A tyrosine on a strand, offering both an aromatic face and a hydrogen-bonding hydroxyl, marks this site on the bacteriophage T5 Orf172 DNA-binding domain-containing protein. The binder is a 64-residue miniprotein that meets it with two helices.

Target sequence: MVGKITGNKNKVSCLCKVCGYKWRTTPQKLKEGSGCSKCAKKGFLSYERGKLYIMVDDLEVPTLMKVGVSVKENERRNRILSSAHKAGVTIPDLHIVKTLEGPTQNIYELEGAIHKTLNNYKINFPVKFDGSCEFFYYRPEVFNMVEDKYKEIIKAA

Starting binder: MKREELRLYHSYARRLLKLAEKYPDNRQEVVFFIFFMYELVKKYPKSDLPEKEFEKFKKKIESQ

Here is the predicted structure of the unmutated complex.
Amino acid sequence: MVGKITGNKNKVSCLCKVCGYKWRTTPQKLKEGSGCSKCAKKGFLSYERGKLYIMVDDLEVPTLMKVGVSVKENERRNRILSSAHKAGVTIPDLHIVKTLEGPTQNIYELEGAIHKTLNNYKINFPVKFDGSCEFFYYRPEVFNMVEDKYKEIIKAA
Amino acid sequence: MKREELRLYHSYARRLLKLAEKYPDNRQEVVFFIFFMYELVKKYPKSDLPEKEFEKFKKKIESQ
């Protein structure tokens, strides 16, 4: 089953090191960071280092924020905006206002802790788009929370 | 968007954020209206349409 690497369109066989799921995809999709669809959020963990980012919709009068993880946060920002607009959610803009770089395991744990703290401020969009579940009403204390929580994570490691 | 148009939008956004604080059950609806106001100011910066829509929405929220 898993022996065939070549496809008619240069697809390769992939094996998830985390869950053992097998799939075929193009080298282009692998370079774009497409990982195991069964554990897609763990595709980030396949990189050694990555970033937590905070985005806001407006620099002067922020109304929403997104907290997430990426190795290429500017590409992530563009995909989120494009996906939202295609879904009919006209977020005016997204500005990256903070990044924190580190080992992906630490950054992944940090994201989870921040999302848990912000659960009561989650925005429920009427339609799904890329990243739609990870938007929150703007809370300026998040910027300090990120720094404090990261220090806790590093200290415990 | 030009600087003066952005100032106009920010004026509406600040007032709408205060409205959302006063009417927390409507917070999500107000946030989506802020995005609508961005498009109105962008498209009709010299018109009274943004102000008319703002007042109409404000009355709707305050009457609930």
């Amino acid at each position: 089953m898993v022996g065939k690497i070549t496809g008619n369109k240069n697809k390769v066989s992939c094996l998830c090191k985390v869950c053992g799921y097998k799939w075929r995809t193009t080298p282009q999709k692998l370079k774009e960071g497409s990982g195991c669809s069964k554990c897609a959020k763990k595709g980030f963990l396949s990189y050694e280092r990555g970033k937590l980012y905070i985005m806001v919709d407006d620099l002067e009068v922020p109304t929403l924020m997104k907290v997430g993880v990426s190795v290429k946060e500017n590409e992530r920002r563009n995909r989120i905006l494009s996906s939202a607009h295609k879904a009919g959610v006209t977020i005016p803009d997204l500005h990256i206002v903070k990044t924190l770089e580190g080992p992906t395991q630490n950054i992944y744990e940090l994201e989870g802790a921040i999302h848990k703290t912000l659960n009561n401020y989650k925005i429920n969009f009427p339609v799904k788009f890329d990243g739609s579940c990870e938007f929150f009403y703007y809370r300026p204390e998040v910027f300090n929370m990120v720094e404090d929580k990261y220090k806790e994570i590093i200290k415990a490691a | 968007m030009k600087r003066e148009e952005l100032r106009l939008y920010h004026s509406y956004a600040r007032r709408l954020l205060k409205l959302a604080e006063k009417y927390p059950d409507n917070r999500q609806e107000v946030v989506f209206f802020i995005f609508f106001m961005y498009e109105l100011v962008k498209k009709y910066p010299k018109s009274d349409l943004p102000e008319k829509e703002f007042e109409k929405f404000k009355k709707k929220i305050e009457s609930q």

All structures and outcomes here are computed predictions, not measurements. Each trial mutates the baseline, the best binder so far.

## Trial 1

Binder R14 forms a salt bridge with target E60 and touches V61, while binder F32 rests on target F125 and P126. Claim: the R14V, F32I variant binds better than the baseline. Agree or disagree?

Result: Disagree; it is predicted to bind far worse, with no reliable pose. Losing the salt bridge may matter, but the two effects cannot be separated.

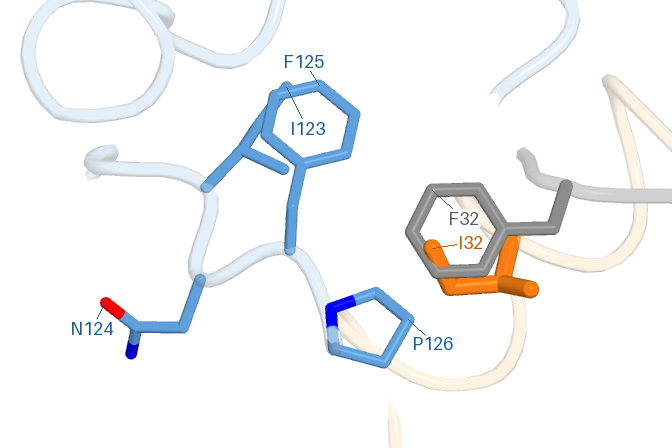
F32I near target F125 and P126, with the old side chain gray, the new one orange and target residues blue. These views use one predicted model apiece and draw its polar contacts as dashes; the text follows the consensus of the predictions, so the two can differ.

## Trial 2

Binder H10 hydrogen-bonds to target D58 and E60, and binder Y38 lies against target P92. Would H10E with Y38M bind better or worse?

Result: Far worse in the prediction, which cannot place the binder with confidence. Glutamate probably repels the two target acids, though Y38M may contribute.

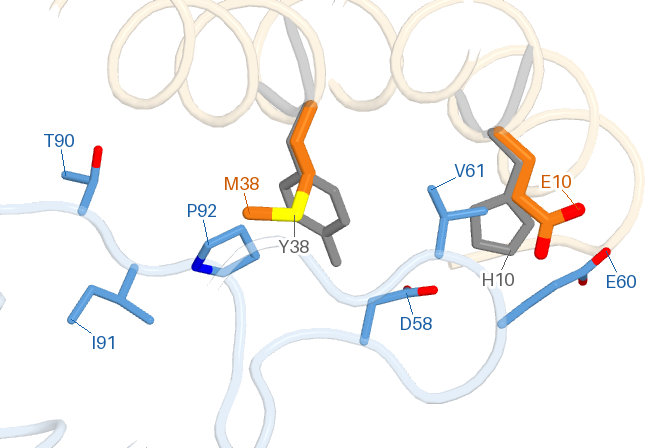
H10E and Y38M overlaid on the baseline pose, near target D58, E60 and P92.

## Trial 3

Binder Q28, on helix 2, hydrogen-bonds to the backbone of target N124. What does Q28K do to binding?

Result: It greatly weakens predicted binding, leaving no dependable pose. A neutral amide, able to donate and accept hydrogen bonds, probably suits this backbone better than a charged amine.

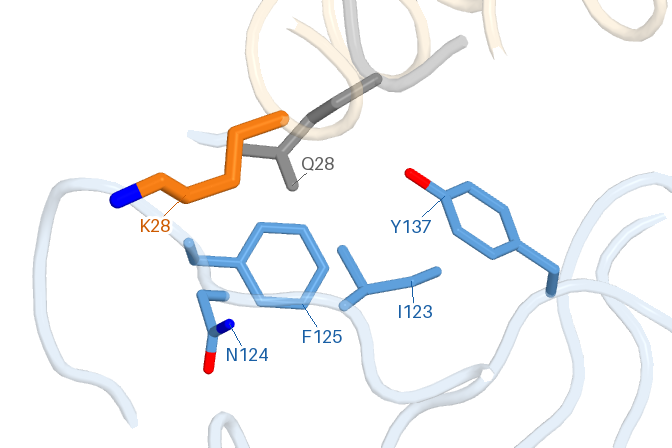
Q28K beside target I123, N124 and F125.

## Trial 4

H10S shortens the helix 1 side chain that reaches target D58, E60 and V61. Does it favor or disfavor binding?

Result: It strongly disfavors modelled binding, and the pose is uncertain. Serine can hydrogen-bond, but is probably too short to reach this acidic loop.

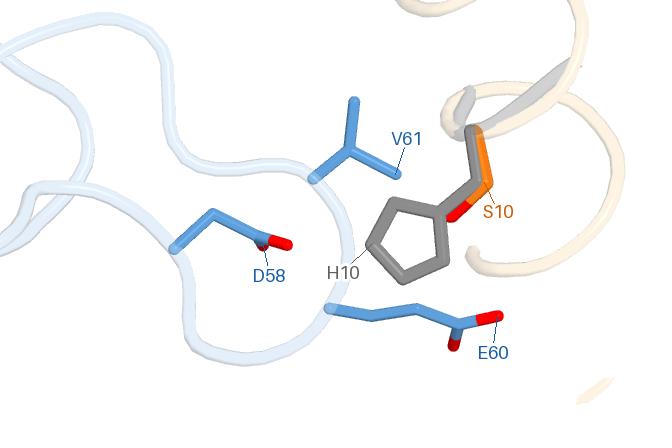
H10S overlaid on the baseline pose, near target D58, E60 and V61.

## Trial 5

On binder helix 2, R27 touches target Y137, F32 meets F125 and P126, and F35 sits among L64, I91 and P92. How do R27Y, F32V and F35Y alter the interaction?

Result: The predicted interaction is diminished. Y27 still touches Y137, and Y35 adds hydrogen bonds to target D57 and T63, but V32 makes no lasting contact. The lost packing may outweigh the new bonds.

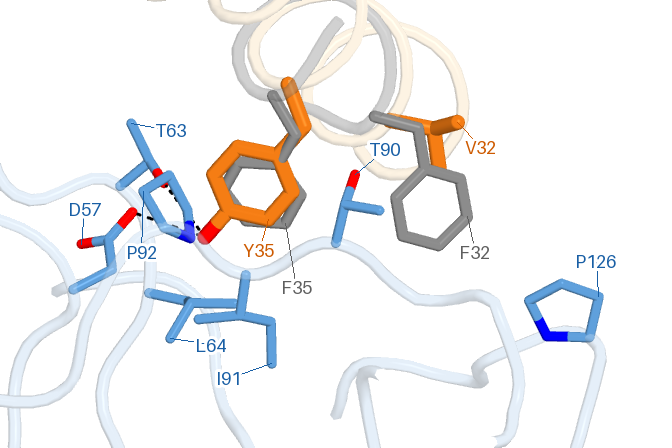
F35Y and F32V with target D57, T63, I91 and P126.

## Trial 6

Binder R27 lies against the ring of target Y137. Were the binder to carry R27F alone, how would it fare?

Result: Likely far worse than the baseline, with no convincing pose predicted. Phenylalanine apparently cannot replace arginine's flexible stem and polar tip, even beside an aromatic partner.

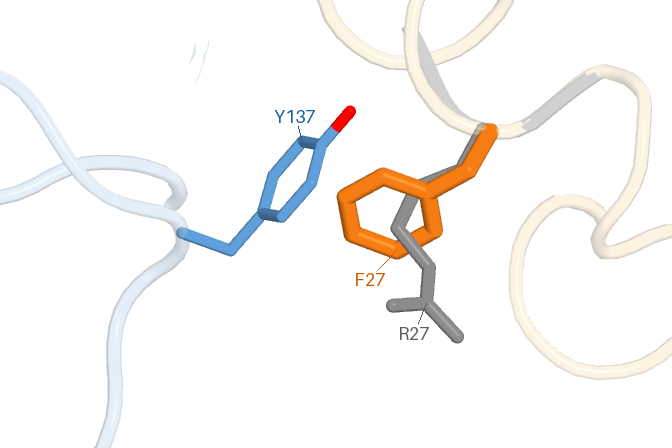
R27F overlaid on the baseline pose, beside target Y137.

## Trial 7

Binder A20 and E21, on helix 1, make no lasting target contact, while F32 touches target F125 and P126. Claim: A20G, E21D and F32L make a better binder. Agree or disagree?

Result: Agree; it is predicted to bind far better and becomes the baseline. G20 grazes target Y137, D21 forms a salt bridge with target R139, and L32 keeps the F125 contact. Binder L17 gains packing and a backbone hydrogen bond with Y137, and binder R27 reaches target Y121. Smaller residues may let helix 1 settle closer, although no single mutation can be credited.

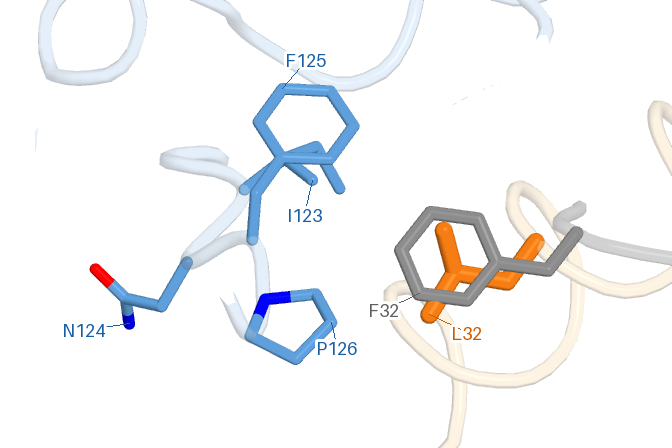
F32L beside target F125 and P126.

## Trial 8

Binder H10 now hydrogen-bonds to target D58 and touches E60 and V61. Would H10R bind better or worse?

Result: Neither; the prediction is about the same, so H10 stays. R10 forms salt bridges with both acids, while binder A13 loses touch with V61. Gain and loss may cancel.

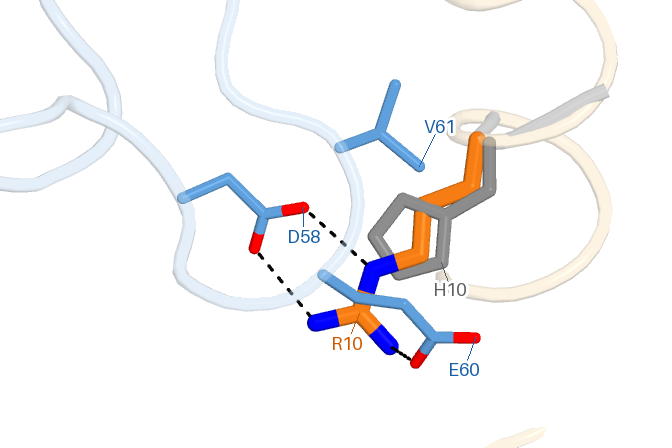
H10R with target D58, E60 and V61.

## Trial 9

Binder R14 pairs with target E60. Binder R27 touches target Y121 and Y137, close to the like charge of R139. What do R14E and R27Y do to binding?

Result: They sharply weaken predicted binding. E14 retains only V61, and Y27 only Y137. Binder Q28 gains a backbone hydrogen bond to Y137, but binder L17 loses its hold there and D21 loses its salt bridge. Placing an acid near E60 plausibly explains part of the decline.

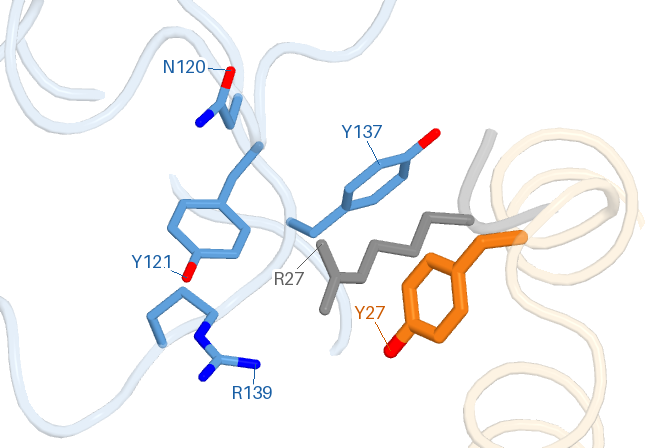
R27Y among target Y121, Y137 and R139.

## Trial 10

Binder Q28 bonds to target N124, I34 touches T63, and F35 contacts L64 and T90 through P92. Do Q28K, I34L and F35L favor or disfavor binding?

Result: Together they strongly disfavor computed binding, and no trustworthy pose emerges. Q28K was damaging alone and could explain this, so little can be inferred about either leucine.

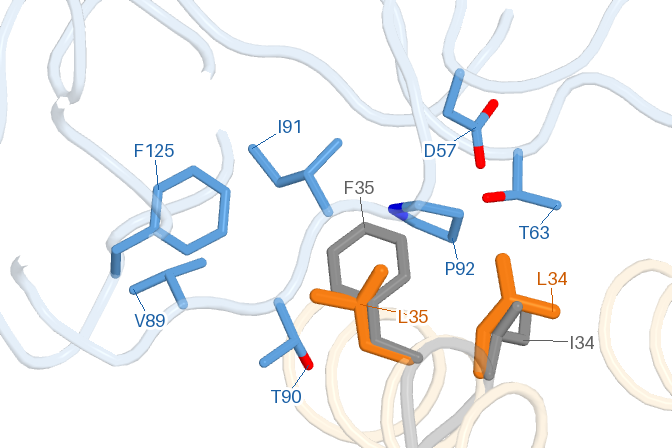
F35L and I34L overlaid on the baseline pose, near target T63, I91 and P92.

## Trial 11

Binder V31, on helix 2, sits against target I123 and Y137. How does V31I alter the interaction?

Result: The predicted interaction is enhanced, and V31I joins the baseline. Isoleucine keeps both contacts and also reaches target T63. Its extra carbon probably fills a small gap while preserving valine's branched shape.

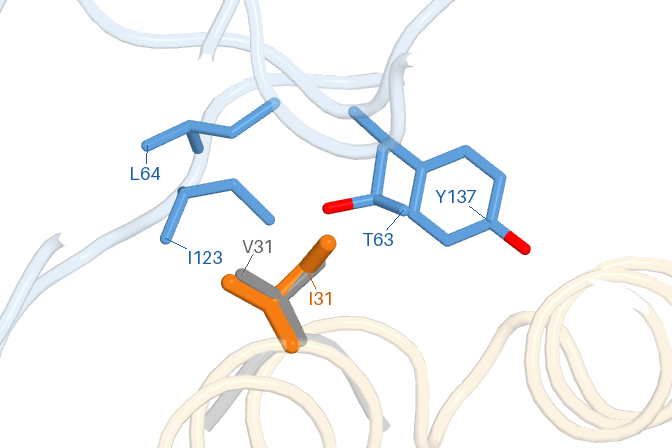
V31I among target T63, I123 and Y137.

## Trial 12

Binder R27 leans on target Y121 and Y137, and binder Q28 on target I123 and N124. How would the binder fare with R27D and Q28L?

Result: Likely far worse, with no settled pose predicted. Although aspartate might attract nearby target R139, losing arginine's reach, the neighboring amide, or both probably costs more.

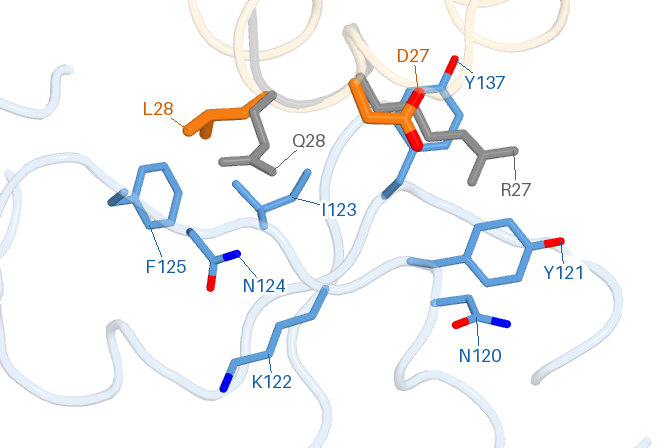
Q28L and R27D overlaid on the baseline pose, near target Y121, N124 and Y137.

## Trial 13

Binder R14 pairs with target E60, R27 touches Y121 and Y137, and I34 meets T63. Claim: R14K, R27K and I34W make a better binder. Agree or disagree?

Result: Disagree; predicted binding is far worse and the pose unreliable. Both charges are preserved, so tryptophan's bulk or the loss of arginine's broad hydrogen-bonding tip may be responsible.

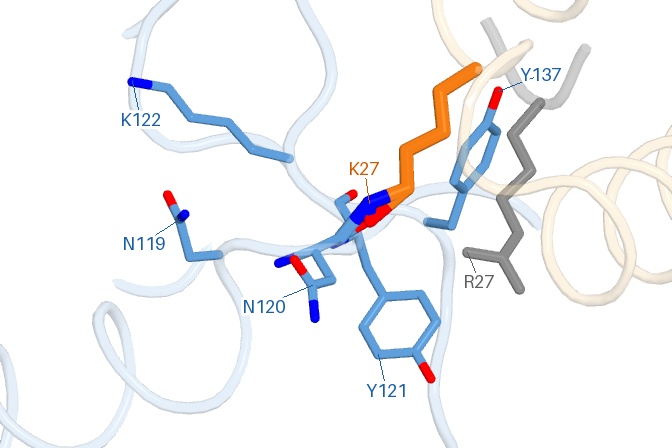
R27K near target Y121 and Y137.

## Trial 14

Binder F35 contacts target L64 and T90 through P92, and binder Y38 also touches P92. Would F35W with Y38R bind better or worse?

Result: Far worse, by prediction. W35 adds a hydrogen bond to target D57 and contact with F125, and R38 stays on P92. However, binder H10 loses packing with target D58, I31 loses I123, and D21 loses a backbone hydrogen bond to Y137. The larger ring may push the helices out of position.

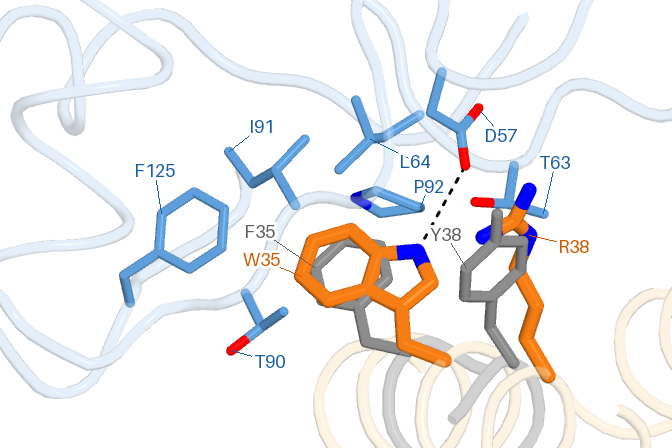
F35W and Y38R with target D57, P92 and F125.

## Trial 15

Binder L16 only brushes target Y137, while binder Y38 rests on target P92. What do L16A and Y38F do to binding?

Result: Nothing notable; predicted binding holds steady and the baseline is unchanged. A16 makes no stable contact, and F38 keeps P92. Neither the leucine side chain nor the tyrosine hydroxyl seems essential.

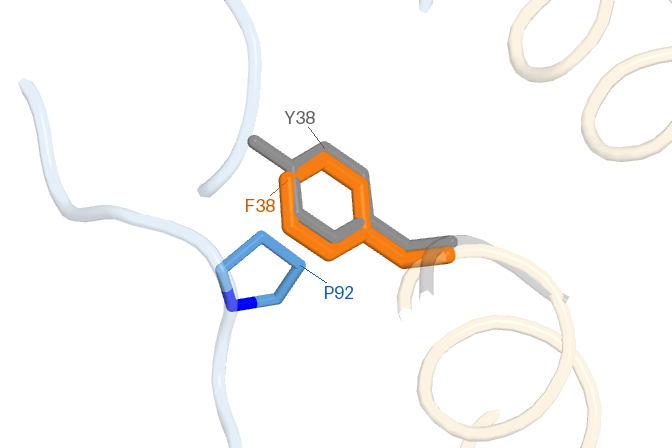
Y38F beside target P92.

## Trial 16

Binder Q28 touches target I123 and N124, now without its hydrogen bond. Binder F35 contacts target L64 and T90 through P92. Do Q28N and F35L favor or disfavor binding?

Result: They favor predicted binding, and both are kept. N28 restores the bond to the N124 backbone, L35 touches only I91, and binder E39 reaches T90. Shorter side chains may seat helix 2 more comfortably, though neither mutation is tested alone.

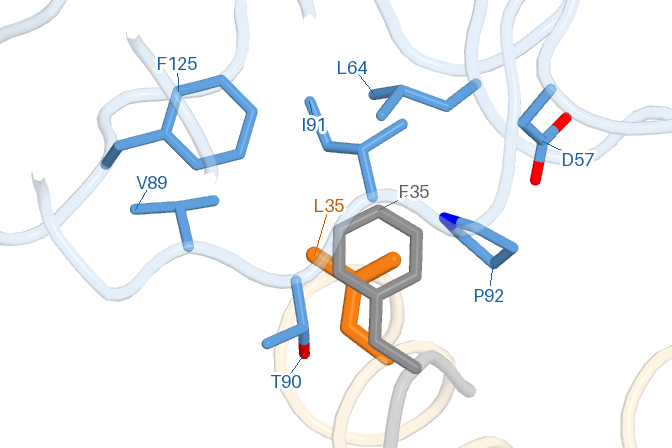
F35L among target L64, T90, I91 and P92.

## What the target wants

The best design carries A20G, E21D, Q28N, V31I, F32L and F35L. It has a confidently modelled interface and is predicted to bind far better than the start.

Final binder: MKREELRLYHSYARRLLKLGDKYPDNRNEVILFILFMYELVKKYPKSDLPEKEFEKFKKKIESQ

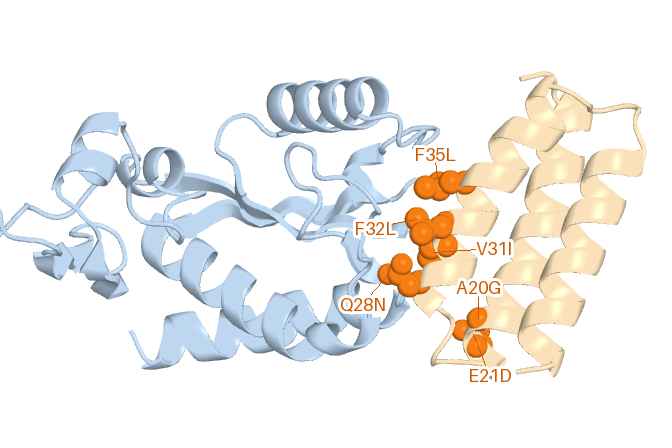
The final complex, with the target pale blue, the binder pale orange and mutated side chains as orange spheres.

On binder helix 1, the predictions favor histidine or arginine at 10 and arginine at 14, facing the target's acidic D58 and E60 loop. They also favor G20 and D21, introduced together with L32. In the final model, binder L17 and D21 both hydrogen-bond to target Y137.

On helix 2, they favor arginine at 27 against target Y121 and Y137, a neutral amide at 28 for the N124 backbone, and isoleucine at 31 among T63, I123 and Y137. Medium aliphatic residues at 32, 34 and 35 and an aromatic ring at 38 complete the surface, though that evidence comes from combined mutations.

The predictions argue against serine at 10, phenylalanine at 27 and lysine at 28. Less directly, they discourage acids at 10 or 14, beta-branched residues at 32, and tryptophan at 34 or 35.